# Antibody replacements against a bacterial N-acetyltransferase

The target was a bacterial N-acetyltransferase: MKIFETQRLILRELKIEDISSLFQILNDKDTMSYYPSTYDISGVTKWIEKNMNSYRENGFGLWAVLLKKNNQFIGQCGISLQNINGKIVPEIGYHINKNFWNNGYATESAKACLEFGFKNLRLDEIFIHTYIKNIASQRIAEKIGMTKLYEYEKLLIAHNVKWNHVVYSKKC

The starting antibody Fv, numbered sequentially along each chain, was: VH: QVQLVQSGAELKKPGSSVKVSCKASGYDFTSSPMNWVKQAPGQGLEWIGRIVVAIDLTHYNQDFKDKATLTVDKSTNTAYMELSSLRSEDTAVYYCARLYDTSLADWGQGTLVTVSS VL: DIQMTQSPSTLSASVGDRVTITCKASENDYAAFSWYQQKPGKAPKLLIYGASNLQTGVPSRFSGSGSGTDFTLTISSLQPDDFATYYCGQIHRTPVTFGQGTKVEVK

In silico complex, binder last:
Amino acid sequence: MKIFETQRLILRELKIEDISSLFQILNDKDTMSYYPSTYDISGVTKWIEKNMNSYRENGFGLWAVLLKKNNQFIGQCGISLQNINGKIVPEIGYHINKNFWNNGYATESAKACLEFGFKNLRLDEIFIHTYIKNIASQRIAEKIGMTKLYEYEKLLIAHNVKWNHVVYSKKC
Amino acid sequence: QVQLVQSGAELKKPGSSVKVSCKASGYDFTSSPMNWVKQAPGQGLEWIGRIVVAIDLTHYNQDFKDKATLTVDKSTNTAYMELSSLRSEDTAVYYCARLYDTSLADWGQGTLVTVSS
Amino acid sequence: DIQMTQSPSTLSASVGDRVTITCKASENDYAAFSWYQQKPGKAPKLLIYGASNLQTGVPSRFSGSGSGTDFTLTISSLQPDDFATYYCGQIHRTPVTFGQGTKVEVK
Repeated sequence: MKIFETQRLILRELKIEDISSLFQILNDKDTMSYYPSTYDISGVTKWIEKNMNSYRENGFGLWAVLLKKNNQFIGQCGISLQNINGKIVPEIGYHINKNFWNNGYATESAKACLEFGFKNLRLDEIFIHTYIKNIASQRIAEKIGMTKLYEYEKLLIAHNVKWNHVVYSKKC
Repeated sequence: QVQLVQSGAELKKPGSSVKVSCKASGYDFTSSPMNWVKQAPGQGLEWIGRIVVAIDLTHYNQDFKDKATLTVDKSTNTAYMELSSLRSEDTAVYYCARLYDTSLADWGQGTLVTVSS
Repeated sequence: DIQMTQSPSTLSASVGDRVTITCKASENDYAAFSWYQQKPGKAPKLLIYGASNLQTGVPSRFSGSGSGTDFTLTISSLQPDDFATYYCGQIHRTPVTFGQGTKVEVK
């Protein structure tokens, strides 16, 4: 299901056929360097299924990001419900295949998701939270017009570690 | 075990309103959307809408957008549906139903709303 | 909107019969398809989720199958407790929609 387009990108729902392409991104150590681990095939499958459930439950999730010119899968971007410092809120998330970095695709897709969230989903406030060392993600939050709110220590339960995260948001 | 317990039957006059409650237990109330379904006498099932409990986000069937208002009280784990400007065709049994995974997995017992003069 | 067309509307059967109920979706919506049973005066009860998965506590004589737009509920050997109305439903897209129902009644 196509959700919307940008100047260069198509965003559509993830589907099971995307496992191989998404695995290349979520299993890559460079792409996932600010996360405690990468995903194997089983983890990517569960990730896609969780997003398919989120489309049904919430009306949104992380979407596949394709290039318009050739329909090439280059990553994912969208909105998901996240527990940020004890509160469930809508958050923009994204991962772009590293072969397509430095082309502005993450910013382009994230900005479009923010606008879609306010206009089409009628969300009042949208967040990004990220590991404090992830400067690139913080820059994207700033470029799409978000404001830094605070930092907090997040328990990453699956890995039993605590990492400091910074929280950004924008109100509609 | 998941339980959804609805408020009792209501007898209402045309033009009035009614607020039906659905108290949830046995799961994290904010983890699943709550849906509402109408069944008129002798008829099938008609979806009214849902509320994404964690963020109070509502989705309505277009046919009910000016009829139903969905809310939640997270402190009491209770969902509410208010029907306004009641008419005789609003006479029905109304169900709350929990959306889980791929289905409406758990249903309340139903609340009969009767609208008559 | 995804329209759900159930067939037949009414089915007369005897205990021990194999019963088949079909449901067609107007769009390819195979991932979030479910079957429900409803007895008079009671709430619907989930039987089958995800087109083919048997809900906990549902007897093994019930099964679901299908993909794409065509789905089937089968009762392999009808029991007295199975005389009821059956609905298919989809939650893949809003509005959530149901089939019109199939009443399984005593022959």

All structures and binding effects here came from computation, not experiment.

## Step 1: VH V52Y

VH Val52, in CDR-H2, rested against target Asn58. Its replacement was predicted to be severely damaging, so the starting design remained the running best. The model found no reliable binding arrangement, perhaps because the aromatic ring needed more room than the site offered.

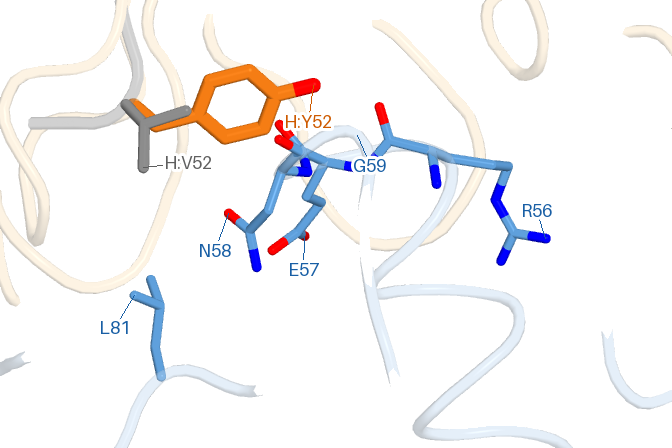
VH V52Y is overlaid on the earlier pose near target Asn58 and Leu81, with the old side chain gray, the new one orange and target residues blue. The close-ups each come from a single predicted structure, whose polar contacts are dashed; the description keeps to bonds found in a majority of the models.

## Step 2: VH T102S

VH Thr102, in CDR-H3, only grazed target Arg56. Serine was expected to help greatly, and this became the running best. It hydrogen-bonded to target Asn53 and Arg56, while VL His92 and the VL Tyr30 backbone also gained hydrogen bonds to that arginine. Removing threonine's branch near the backbone may have let the loop settle against the target helix.

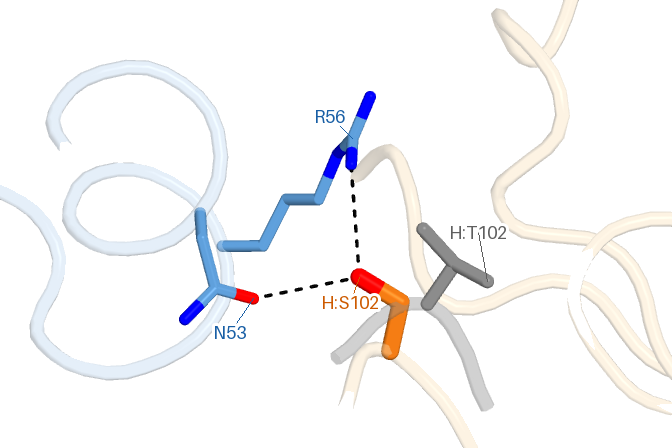
VH T102S is shown with target Asn53 and Arg56.

## Step 3: VH P33Y and V52I

VH Pro33, in CDR-H1, lay against target Glu57, and VH Val52 against target Asn58. By the model, the pair made binding far less likely and was dropped. No dependable pose emerged. Enlarging both residues may have crowded this patch, but their effects could not be separated.

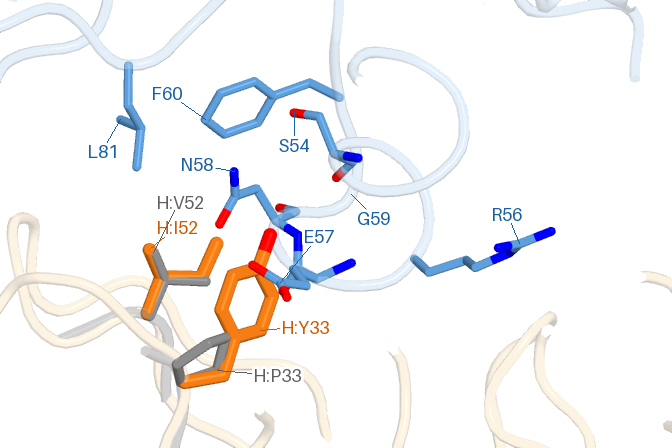
VH P33Y and V52I are overlaid on the earlier pose near target Glu57 and Asn58.

## Step 4: VH H59T and Y100G

VH His59 hydrogen-bonded to the backbone of target Asn58, while VH Tyr100 brushed target Glu57. These replacements were predicted to impair binding sharply and were discarded. The complex could not be modelled with confidence. Threonine may have been too short to reach, or glycine may have loosened CDR-H3.

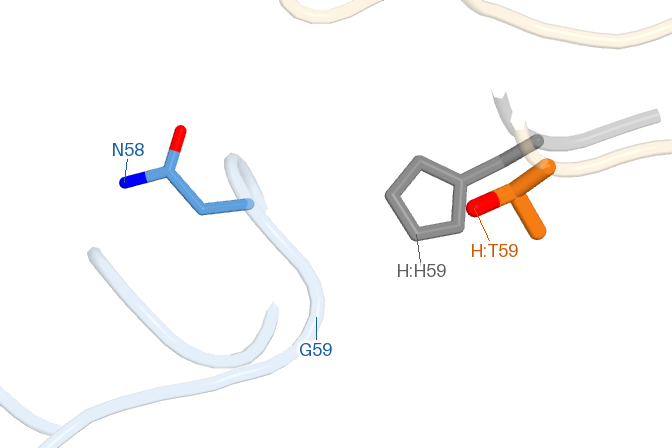
VH H59T is shown with target Asn58 and Gly59.

## Step 5: VH T30I and P33K

VH Thr30 made slight contact with target Ile88, and VH Pro33 leaned on target Glu57. The combination was predicted to be advantageous and became the running best. VH Ile30 had no stable contact, but VH Lys33 kept the packing and added a salt bridge to Glu57, which also gained a hydrogen bond from the VH Ser102 backbone. Charge pairing plausibly outweighed the packing lost at VH Val52 and VL Ile91, though lysine was not tested alone.

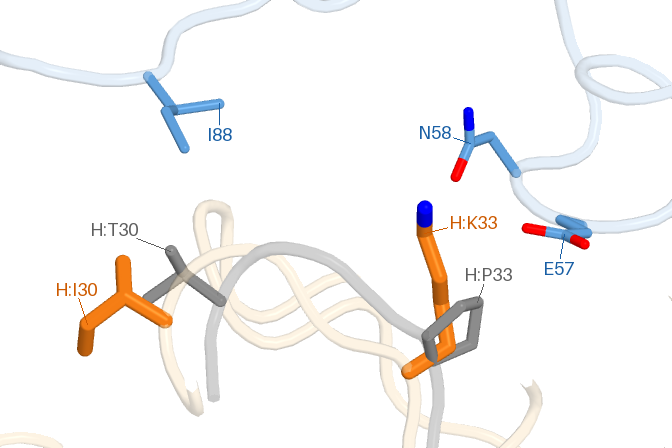
VH T30I and P33K are shown with target Glu57, Asn58 and Ile88.

## Step 6: VH I55V and H59T

VH Ile55 packed against target Phe60 and Leu81, and VH His59 bonded to the target Asn58 backbone. Shortening both was expected to hurt badly, so the running best stood. No trustworthy pose resulted. H59T had now appeared in two rejected pairs, which cast suspicion on it, although valine could also have left a hydrophobic gap.

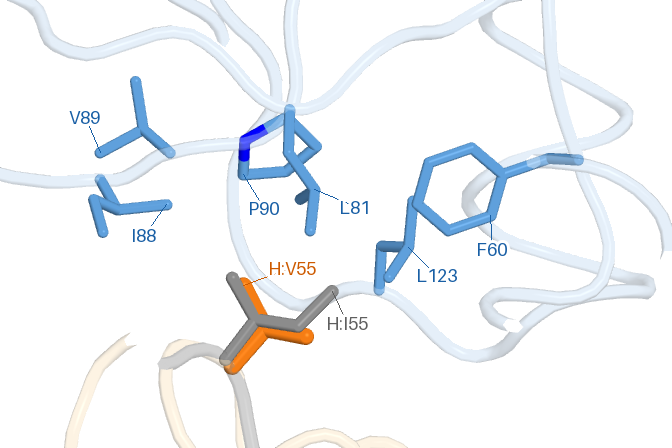
VH I55V is overlaid on the earlier pose near target Phe60 and Leu81.

## Step 7: VH A54M and VL H92E

VH Ala54 sat against target Ile88, while VL His92 now only skimmed target Arg56. The model rated this variant much less likely to bind, and it was set aside. Glutamate might have paired with the arginine and methionine might have clashed, but without a credible pose the cause stayed unknown.

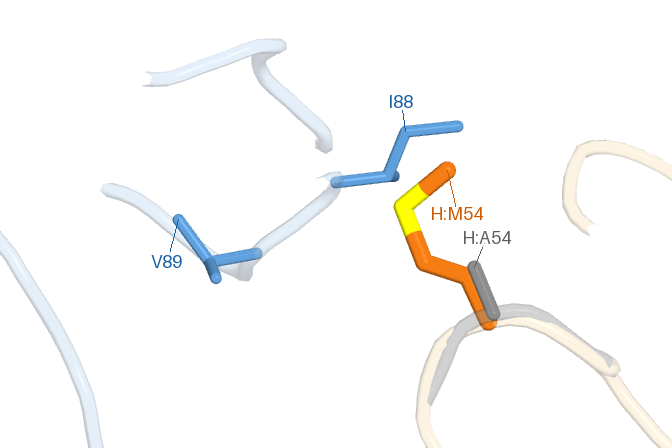
VH A54M is overlaid on the earlier pose beside target Ile88 and Val89.

## Step 8: VL Y30R and R93N

VL Tyr30 bonded through its backbone to target Arg56, while VL Arg93 touched target Met1 and formed a salt bridge with target Glu13. The replacements were predicted to be tolerated, with no real gain, and were not kept. Neither new residue held a lasting contact, and VL Ala32 lost its packing on Arg56. The contacts did not explain why these losses cost so little.

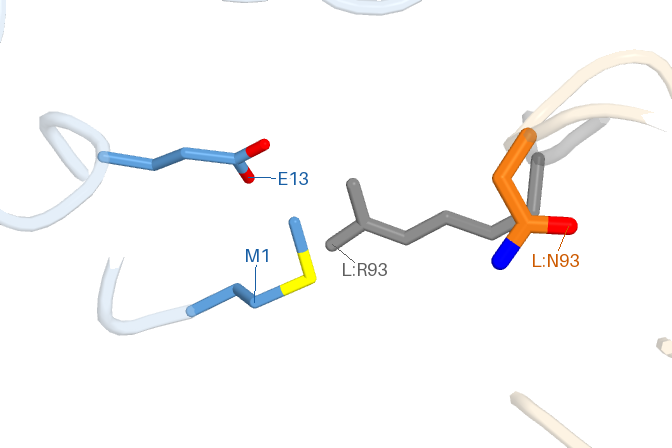
VL R93N is shown with target Met1 and Glu13.

## Step 9: VH V52I and VL P95I

VH Val52 now only brushed target Glu57, Asn58 and Leu81, and VL Pro95, in CDR-L3, had no consistent target contact. This pair was predicted to improve binding and became the running best.

VH Ile52 packed against target Asn58, to which VH Lys33 gained a hydrogen bond. VH Arg50 shifted its backbone partner from target Arg56 to Glu57, and VH Ser102 gained packing on Arg56, while VH Ile55 and Leu57 left target Phe60. The extra carbon at VH 52 may have filled a small gap, though VL Ile95, still without steady contact, could have acted indirectly. In hindsight, step 3's penalty more likely involved VH Tyr33.

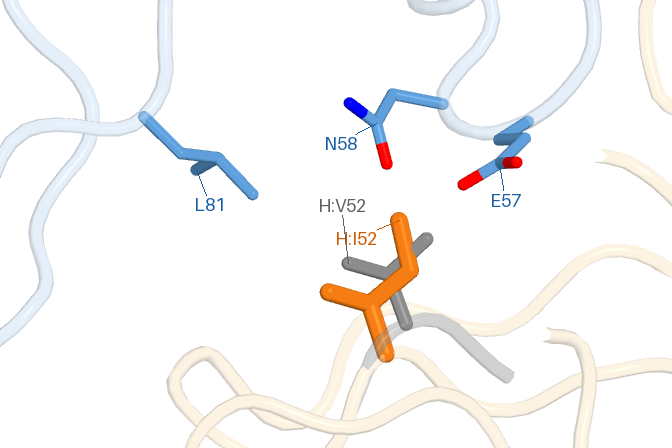
VH V52I is shown with target Glu57, Asn58 and Leu81.

## Step 10: VL A32Q

VL Ala32, in CDR-L1, lay against target Arg56. Glutamine was predicted to be neutral and was not adopted. It preserved that packing, while VL Tyr30 lost contact with target Leu14 and Tyr55. The site apparently had room for a longer side chain without rewarding it.

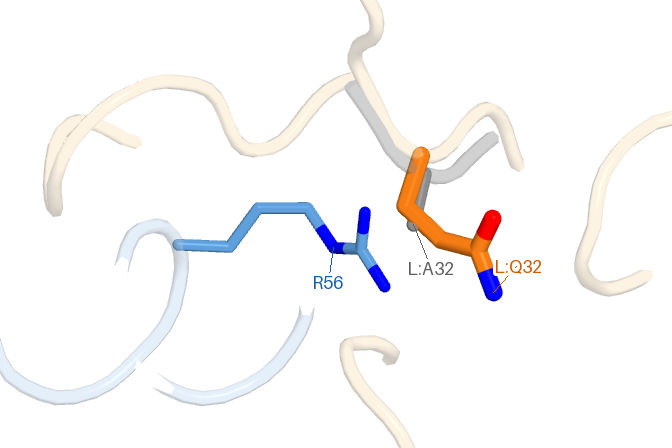
VL A32Q is shown with target Arg56.

## Step 11: VH L99F and S102P

VH Leu99 packed against target Glu57, and VH Ser102 hydrogen-bonded to target Asn53, Arg56 and Glu57. Replacing both was expected to hurt, so the running best held. VH Phe99 kept the packing, but VH Pro102 disengaged. VH Asp101 gained a salt bridge to Arg56 while coming close to the like-charged Glu57. Proline has neither a hydroxyl nor a backbone NH, which may explain the lost bonds, although phenylalanine could have shared in the penalty.

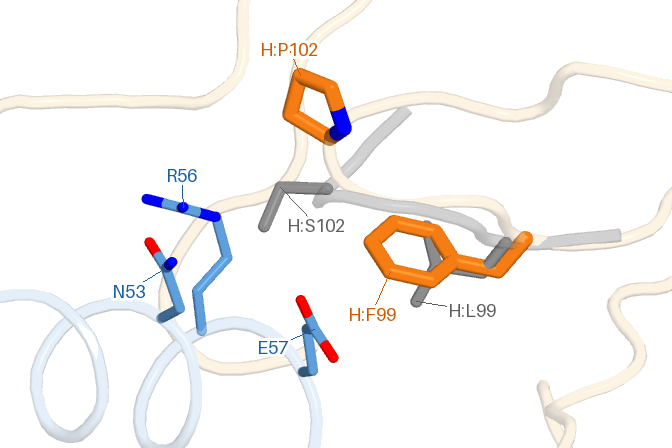
VH L99F and S102P are shown with target Asn53, Arg56 and Glu57.

## Step 12: VH L99Y and S102H

VH Leu99 and Ser102 both contacted target Glu57, with the serine also reaching target Asn53 and Arg56. These replacements were predicted to be highly damaging and were rejected. VH Tyr99 packed and hydrogen-bonded with Glu57, but VH His102 bonded only to Arg56. The VH Lys33 salt bridge and VH His59 hydrogen bond disappeared, and VL Asp29 approached the like-charged target Glu13. The two rings may have displaced more useful contacts than they supplied.

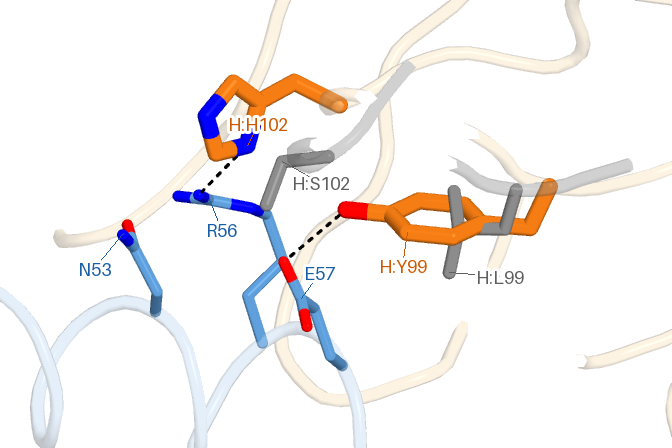
VH L99Y and S102H are shown with target Asn53, Arg56 and Glu57.

## Step 13: VH I55Y and L99R

VH Ile55 rested on target Leu81, and VH Leu99 on target Glu57. Binding was predicted to be greatly impaired, and neither replacement was kept. The model could not settle on a pose. Arginine offered a complementary charge, but either larger residue may have fitted poorly.

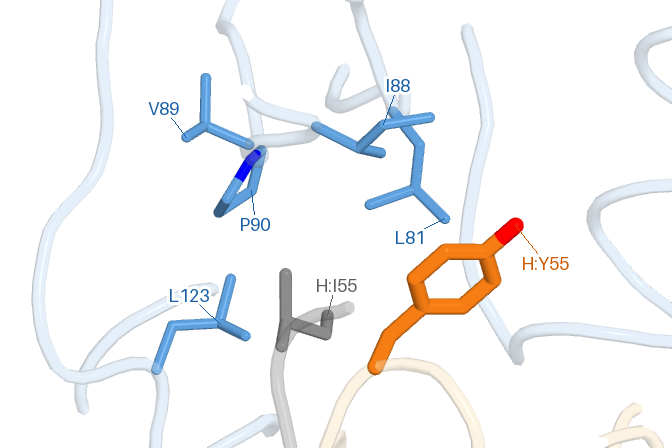
VH I55Y is shown near target Leu81, Ile88 and Leu123.

## Step 14: VH I52Q and VL I91R

VH Ile52 packed against target Asn58, and VL Ile91 against target Arg56 and Glu57. The variant was far less likely to bind, by the model, and was discarded. VH Gln52 hydrogen-bonded to Asn58, while VL Arg91 bonded to the Arg56 backbone and formed a salt bridge with Glu57. However, VH Lys33 and Leu99 stopped packing on Glu57, and VH Ser102 lost its bond to target Asn53. The new polar contacts apparently could not repay the lost fit.

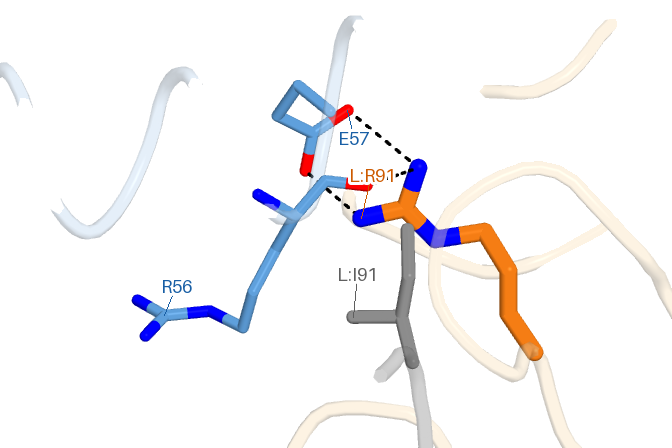
VL I91R is shown with target Arg56 and Glu57.

## Step 15: VH S102L

VH Ser102 hydrogen-bonded to target Asn53, Arg56 and Glu57. Leucine was predicted to be tolerated without benefit, so serine stayed. VH Leu102 packed against those same residues and kept the backbone bond to Glu57. VL Asp29 gained a salt bridge to Arg56, while VL Tyr30 left target Glu13 and Leu14. Packing could seemingly stand in for the hydroxyl's bonds.

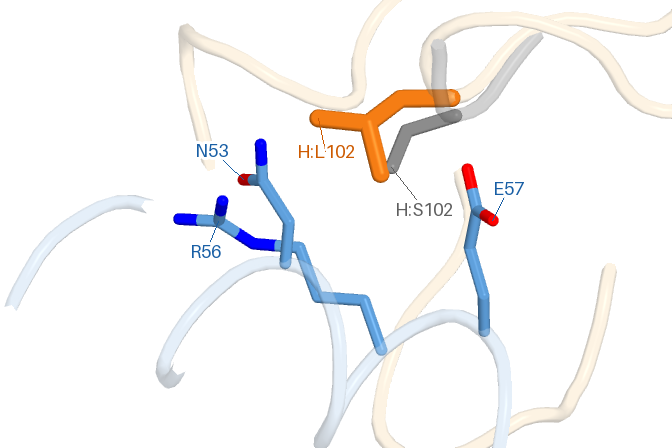
VH S102L is shown with target Asn53, Arg56 and Glu57.

## Step 16: VH A54T and VL R93K

VH Ala54 touched target Ile88, while VL Arg93 contacted target Met1 and paired with target Glu13. The replacements were predicted to impair binding and were dropped. VH Thr54 added a hydrogen bond to the Ile88 backbone, and VL Lys93 kept Met1 but lost the salt bridge. Since step 8 had shed that bridge without a net penalty, other losses may have mattered more: VH Lys33 with target Asn58, VH Leu57 with target Leu123, and VL Ile91 with target Glu57.

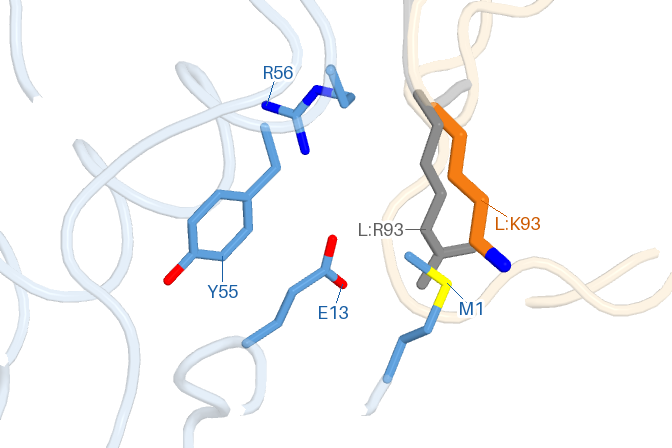
VL R93K is shown with target Met1, Glu13, Tyr55 and Arg56.

## The final design and the target's preferences

The best design came from step 9 and carried VH T30I, P33K, V52I and T102S with VL P95I. It had a confidently modelled interface and was predicted to bind far better than the start.

Its sequence was: VH: QVQLVQSGAELKKPGSSVKVSCKASGYDFISSKMNWVKQAPGQGLEWIGRIIVAIDLTHYNQDFKDKATLTVDKSTNTAYMELSSLRSEDTAVYYCARLYDSSLADWGQGTLVTVSS VL: DIQMTQSPSTLSASVGDRVTITCKASENDYAAFSWYQQKPGKAPKLLIYGASNLQTGVPSRFSGSGSGTDFTLTISSLQPDDFATYYCGQIHRTIVTFGQGTKVEVK

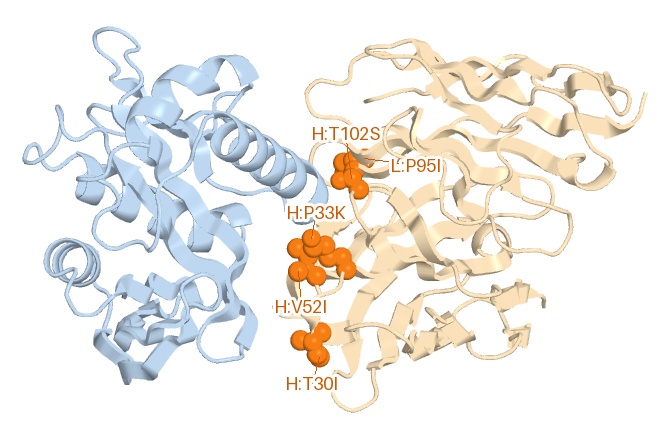
The final complex shows the target in pale blue and the binder in pale orange, with side chains that differ from the start as orange spheres.

The predictions favored a close fit around target Arg56, Glu57 and Asn58. They supported lysine at VH 33 to pair with Glu57, and serine or leucine at VH 102, both of which bonded to Glu57 through the backbone. Aliphatic residues at VH 52, VH 99 and VL 91 supplied packing, while VH Arg50 and His59 held the target backbone. Alongside, VH Ala54, Ile55 and Leu57 covered the hydrophobic target residues Ile88, Leu81 and Leu123. VL 30, 32 and 93 appeared more forgiving.

The model disfavored tyrosine at VH 52. With less certainty, because they were tested in pairs, it also disfavored rings replacing VH Lys33's predecessor or the residues at VH 55, 99 and 102, enlarging VH 54, and shortening VH 59. New hydrogen bonds or salt bridges were not expected to help when they came at the cost of the central packing.